HypA is a maturation factor that helps deliver nickel to hydrogenases. The site considered here is a mostly helical surface, and the binder is a minibinder of 66 residues. All structures and outcomes are computed rather than measured, each effect resting on an assessment of a predicted interface.

Target sequence: MAITQSVVDAVCEHAAGRRVHSIKLEIGALCAVVPDSMQFCFELATEGTVADGARLDLDVQPGAARCRTCAKEFELRDLILLCPCGSADVEVLAGRDLKILSMEVG

Starting design: SLSEEIKEAIKEIEKESPEVAEILRELLEKGEEEPVFNFIINYIKNGDPSKKISKLKSYREKVLNQ

Co-folded model of the target and the binder:
Amino acid sequence: MAITQSVVDAVCEHAAGRRVHSIKLEIGALCAVVPDSMQFCFELATEGTVADGARLDLDVQPGAARCRTCAKEFELRDLILLCPCGSADVEVLAGRDLKILSMEVG
Amino acid sequence: SLSEEIKEAIKEIEKESPEVAEILRELLEKGEEEPVFNFIINYIKNGDPSKKISKLKSYREKVLNQ
């Protein structure tokens, strides 16, 4: 099922019948989510719900990893988990989260 | 399959709006499967189609200008 529908379901559940005016959503860079696509899909999926017309603010979280071979921390721009030193033995530190940071309700 | 269900839904939409169906097929060719699926679901639910079509056209322009 689409990621957008999962977000809308969570928003409506948290709202508990209250009107939603805005949502701030954190999107990890490693989630493969296109911001313009999320905006479009969210506007469509919220029609007729308590979140209809709500402003969606997208906050992209950069990807980050630590190499277990050289201990260097580095930015991840995609799902290729490879340290600049050439090691694939890395720990992802950030960029895989998709979560609601805050909501304005009422 | 979901892909076949989307194609069948576009055929139904084409009967009333060939322009909308063409846009949806174009977006599918660009790999925009999720936006197309979400549009179809919302379009079928009912409501004022003019605003939904306007949003679709605006989104198409964003995709084509990248």
């Amino acid at each position: 099922m689409a990621i957008t529908q999962s977000v809308v379901d969570a928003v409506c559940e948290h709202a508990a019948g209250r009107r939603v005016h805005s949502i701030k959503l954190e999107i990890g860079a490693l989630c493969a989510v296109v911001p313009d696509s999320m905006q479009f899909c969210f506007e469509l999926a919220t029609e007729g719900t308590v979140a209809d017309g709500a402003r969606l603010d997208l906050d992209v979280q950069p990807g980050a990893a630590r190499c277990r071979t050289c201990a260097k921390e580095f930015e991840l721009r995609d799902l290729i988990l490879l340290c600049p030193c050439g090691s694939a033995d890395v720990e992802v530190l950030a960029g895989r989260d998709l979560k609601i940071l805050s909501m304005e309700v009422g | 399959s979901l892909s076949e269900e989307i194609k069948e839904a576009i055929k139904e939409i084409e009967k009333e709006s060939p322009e909308v169906a063409e846009i949806l097929r174009e977006l599918l060719e660009k790999g925009e499967e999720e936006p197309v699926f979400n549009f179809i679901i919302n379009y079928i639910k009912n409501g004022d189609p003019s605003k939904k079509i306007s949003k679709l056209k605006s989104y198409r322009e964003k995709v084509l200008n990248q």

On the target, hydrophobic F40, C41 and L44 lie between D36 and S37 on one side and E47 on the other, with the N-terminal M1 nearby. The binder faces this site with its third and fourth helices. Mutations always refer to the binder, and each candidate is compared with the working design, the best so far.

The first candidate, P35M, replaces a proline that packs against target F40 and C41. Binding probably deteriorates sharply, and no reliable complex emerges. Methionine is also hydrophobic, so the compact shape of proline, or its restraint on the backbone, may be what matters.

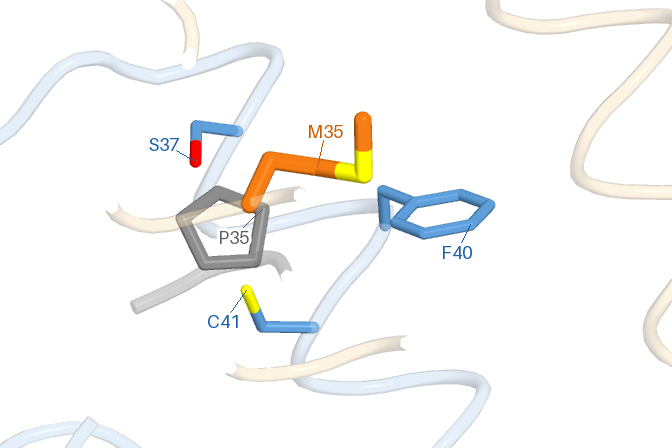
P35M beside target S37, F40 and C41, with the old side chain gray, the new one orange and target residues blue, as in all close-ups. These views use one predicted model apiece and draw its polar contacts as dashes; some don't hold up in repeat predictions, and the text doesn't count them.

In E34P+N38Y+L56N, N38 originally rests on target C41, while E34 and L56 graze target A2 and F40, respectively. The change is predicted to impair binding severely, leaving the pose uncertain. A bulky tyrosine, a helix-straining proline or the loss of a hydrophobic leucine could each be responsible.

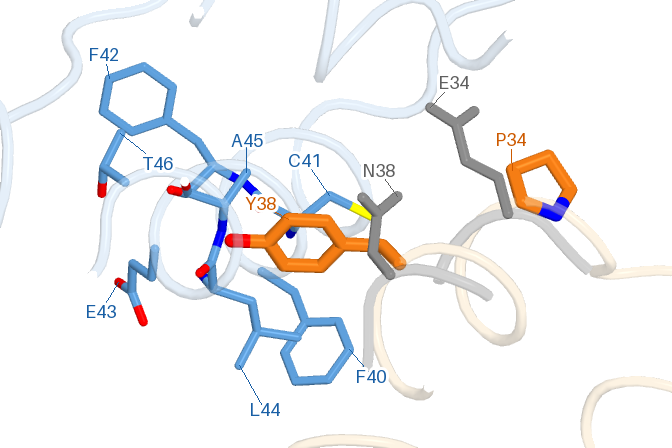
N38Y and E34P laid onto the earlier design's pose, near target F40, C41 and L44.

P35Y puts an aromatic ring in place of the proline touching target F40 and C41. Predicted affinity weakens greatly, with no dependable pose. Two larger side chains have now each been disruptive alone, suggesting little spare room here.

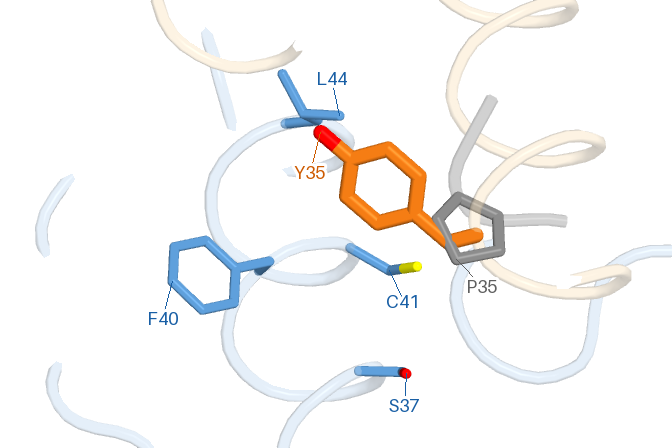
P35Y with target S37, F40, C41 and L44.

N38A+N46H+K52R alters the residues lying against target C41 (N38) and E47 (K52), along with N46, which has no steady contact. The modelled hold tightens, and this becomes the working design. A38 touches target M1 as well as C41, while R52 packs on target L44 and forms a salt bridge with E47; H46 makes no lasting contact. Binder E34 gains a hydrogen bond to the target M1 backbone, and binder L56 settles on target F40. Closer approach at alanine and better charge pairing by arginine are plausible, inseparable contributions.

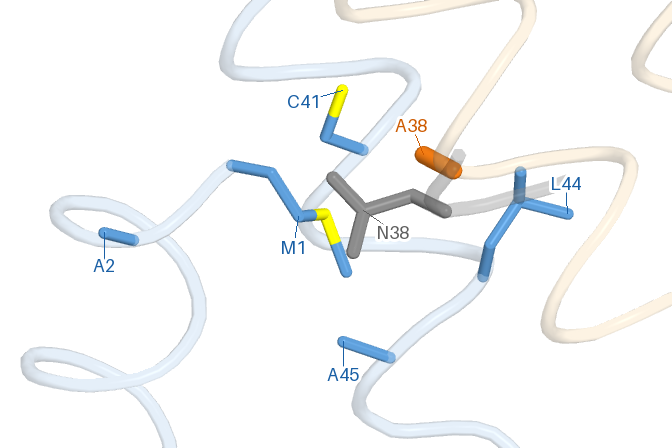
N38A with target M1, A2, C41, L44 and A45.

N42F+R52M+L56I changes N42, which lies on target L44, the salt-bridging R52, and L56, which lies on target F40. The computed effect is a decrease in binding. F42 reaches target L44 and E47, and I56 keeps its contact, but M52 only brushes L44. Losing the charge pair may outweigh a new one between binder K55 and target E43.

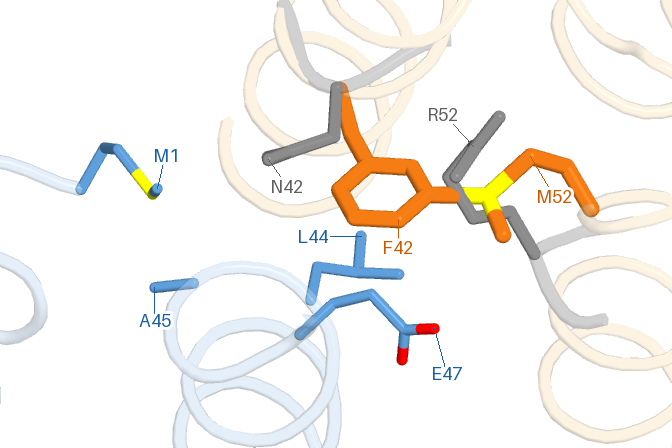
N42F and R52M near target M1, L44, A45 and E47.

In E34Q+A38M+F39G, the outgoing E34 hydrogen-bonds to target M1, A38 touches target M1 and C41, and F39 covers target F40 and L44. Binding probably deteriorates greatly, and the binder cannot be placed with confidence. Glycine removes a hydrophobic ring and tends to destabilize helices, while methionine may crowd position 38.

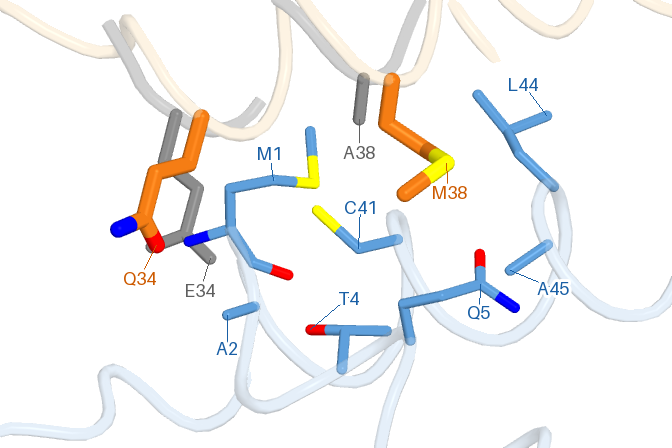
A38M and E34Q near target M1, T4, C41 and L44.

K51L+K55L+L56I replaces K51, salt-bridged to target D52, and two residues on target F40, of which K55 also packs on target E43 and hydrogen-bonds to its backbone. The change is expected to impair binding heavily. No reliable pose remains, perhaps because leucine cannot reproduce either lysine's polar interactions.

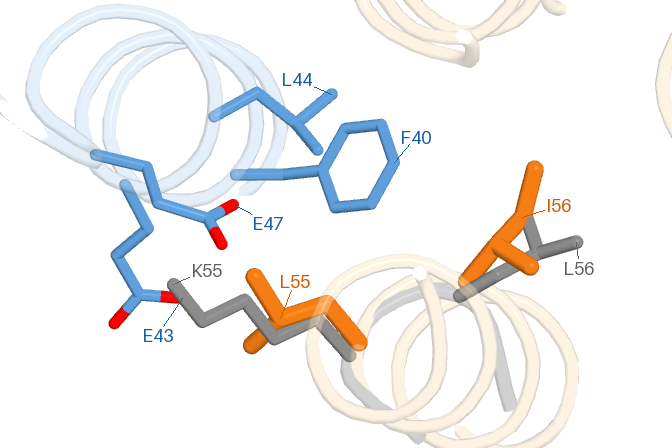
K55L and L56I near target F40, E43, L44 and E47.

E34K+K51R+Y59E affects the same links to target M1 and D52, together with the tyrosine spanning target D36, S37 and F40. Predicted affinity falls steeply, without a trustworthy complex. Glutamate at 59 would trade a broad ring for a negative charge near target D36, although the charge reversal at 34 may also contribute.

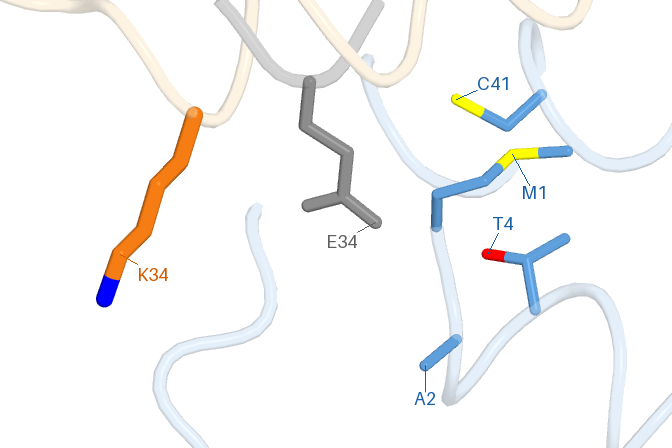
E34K laid onto the earlier design's pose, near target M1, A2, T4 and C41.

In F39Y+N42A+K45R, F39 initially contacts target F40 and L44, N42 contacts L44, and K45 skims target L44 and E47. The predicted hold tightens, and all three mutations enter the working design. Y39 and A42 both pack on target L44, and R45 grazes target Q5 and A45. Binder K62 gains target D36, while packing of binder K55 on target E43 and binder L56 on target F40 recedes. Helix-favoring alanine may help, but these contacts do not clearly explain the gain.

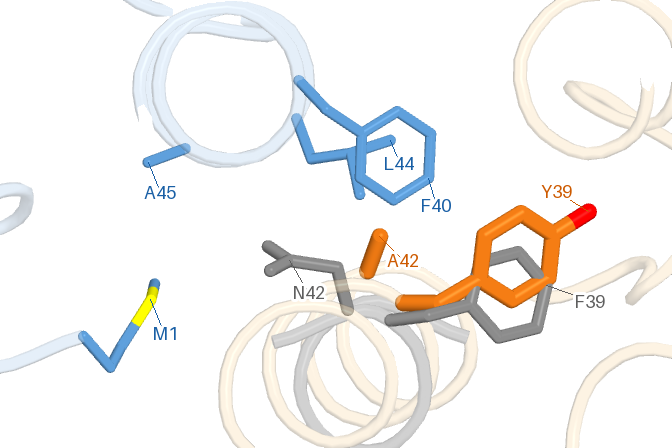
F39Y and N42A near target M1, F40, L44 and A45.

F37Y+A38S+L56F alters F37, on target M1; A38, on target M1 and C41; and L56, now only lightly touching target F40. The computed result is a large decrease in binding, with an unresolved pose. Two hydroxyl groups beside a nonpolar patch may be costly, as may the added bulk at 56.

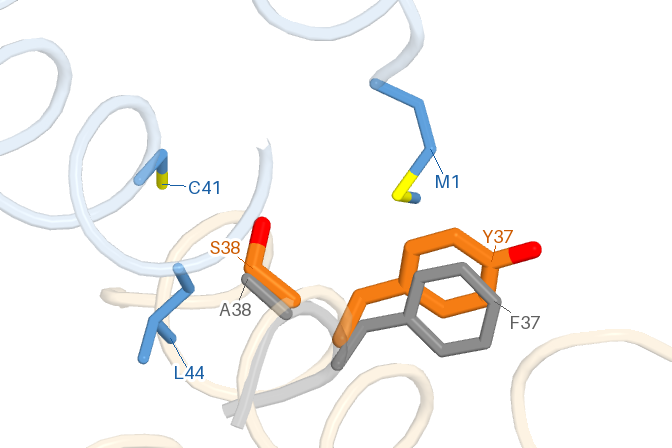
A38S and F37Y with target M1, C41 and L44.

F37V+Y59S+Q66G shrinks the rings lying on target M1 (F37) and target D36, S37 and F40 (Y59), plus a terminal glutamine that brushes target D36. Binding probably deteriorates markedly, and no convincing complex forms. The smaller side chains presumably leave both ends of the site poorly covered.

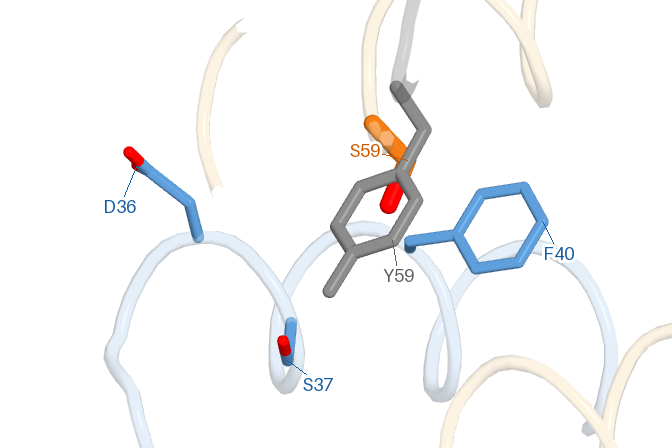
Y59S with target D36, S37 and F40.

In E34R+F37H+K51E, E34 starts with its hydrogen bond to target M1 and packing on M1 and C41, F37 rests on M1, and K51 now pairs with target E47. The change is predicted to impair binding. R34 merely skims target I3, A32 and C41, while H37 and E51 make no steady contact. Binder A42, H46 and K62 also lose their packing, suggesting a general loosening as the anchors on target M1 and E47 go.

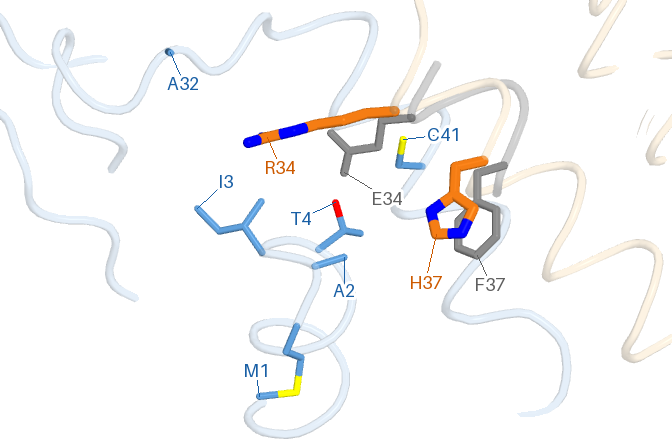
E34R and F37H near target M1, I3, A32 and C41.

P49S changes a loop proline with no steady target contact. Predicted affinity improves, and the mutation joins the working design. Serine makes no steady contact either, but binder K55 and L56 regain their packing on target E43 and F40, respectively. The effect seems indirect, perhaps through a more flexible loop that lets the fourth helix settle.

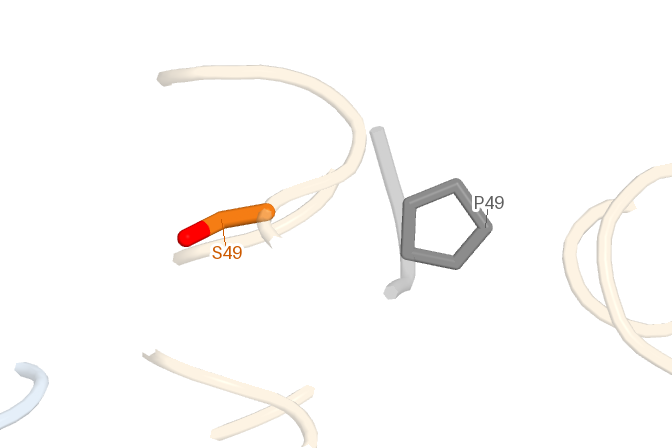
P49S, with the old binder laid onto the new pose and no target residue close enough to be drawn.

A38E+R52Y+K55R replaces A38, on target M1 and C41; R52, on target L44 and E47; and K55, on target F40 and E43. The modelled hold loosens greatly. E38 keeps only C41, Y52 keeps L44 without the salt bridge, and R55 makes only glancing contacts. Binder K51 pairs with target E47, but binder H46 loses a hydrogen bond to that residue's backbone, and binder L56 leaves target F40. A charge beside the nonpolar patch probably compounds these losses.

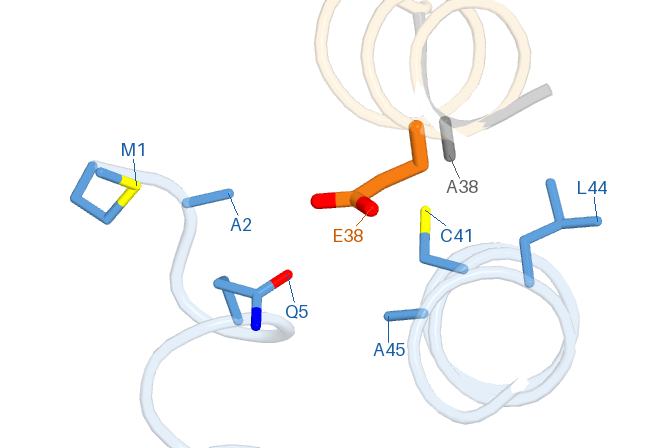
A38E near target M1, Q5, C41 and L44.

In R45T+K55R+Y59T, the outgoing R45 grazes target Q5, K55 lies on target F40 and E43, and Y59 spans target D36, S37 and F40. Computed binding decreases sharply, and the pose is indeterminate. Loss of the tyrosine ring is again a plausible cause, though K55R also appeared in the preceding candidate.

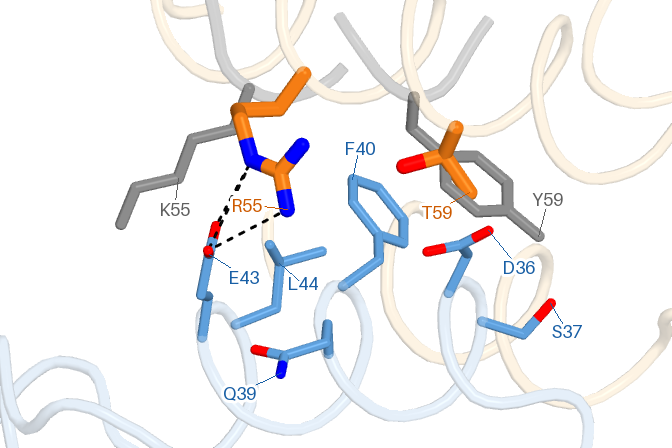
Y59T and K55R near target D36, S37, F40 and E43.

E34K+F37Q+R52D alters E34, now hydrogen-bonded to target T4 as well as M1, together with F37 on target M1 and R52 at target L44 and E47. Binding probably deteriorates. K34 and Q37 retain only light contacts, and D52, though still on target L44, brings a like charge close to E47. Binder H46 trades its packing and backbone bond for another hydrogen bond to target E47, and binder K55 forms a salt bridge there, apparently without offsetting the repulsion and lost contacts.

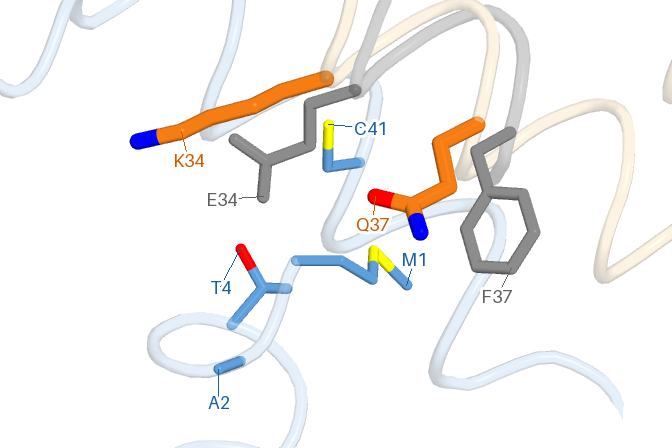
E34K and F37Q with target M1, A2, T4 and C41.

A42L enlarges the alanine resting on target L44. The change is predicted to impair binding severely. Leucine still touches L44, but binder A38 loses target C41 and binder H46 loses target E47, while binder K51 and K55 find new polar partners. Leucine may shift the helix out of its fit. Size alone is an incomplete explanation, since phenylalanine here accompanied a milder loss in an earlier background.

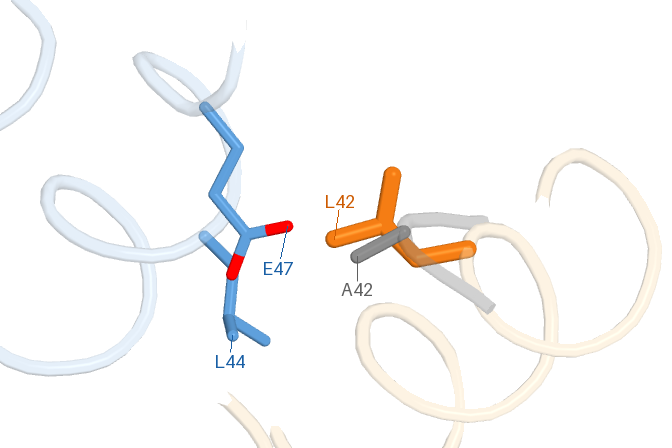
A42L with target L44 and E47.

The best design overall carries N38A+F39Y+N42A+K45R+N46H+P49S+K52R. Its interface is confidently modelled, and its predicted binding is far better than that of the starting design.

Final design: SLSEEIKEAIKEIEKESPEVAEILRELLEKGEEEPVFAYIIAYIRHGDSSKRISKLKSYREKVLNQ

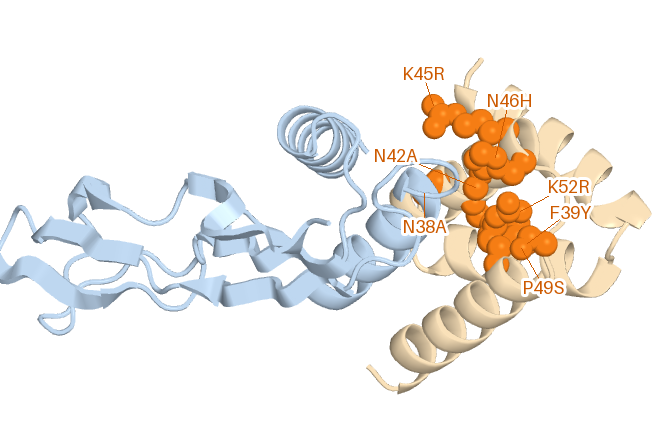
The final complex, with the target pale blue, the binder pale orange and side chains that differ from the start as orange spheres.

The predictions favor a close, largely nonpolar fit over target M1, F40, C41 and L44. On the binder, compact P35, A38 and A42 form the center, with aromatic F37 on target M1, Y39 on target L44, and Y59 across target D36, S37 and F40. Binder L56 and the long chain of K55 complete the cover of target F40. At the edges, the predictions favor binder E34 hydrogen-bonding to target M1 and T4, binder R52 and H46 engaging target E47, and binder K62 against target D36, with serine preferred to proline at binder loop position 49.

The clearest changes to avoid, each tested alone, are methionine or tyrosine at binder position 35 and leucine at 42. Removing the aromatic side chains, placing bulky or charged residues at 38, reversing the charge at 34 and giving up the positive charge at 52 also appear unfavorable, though that evidence comes only from combined mutations.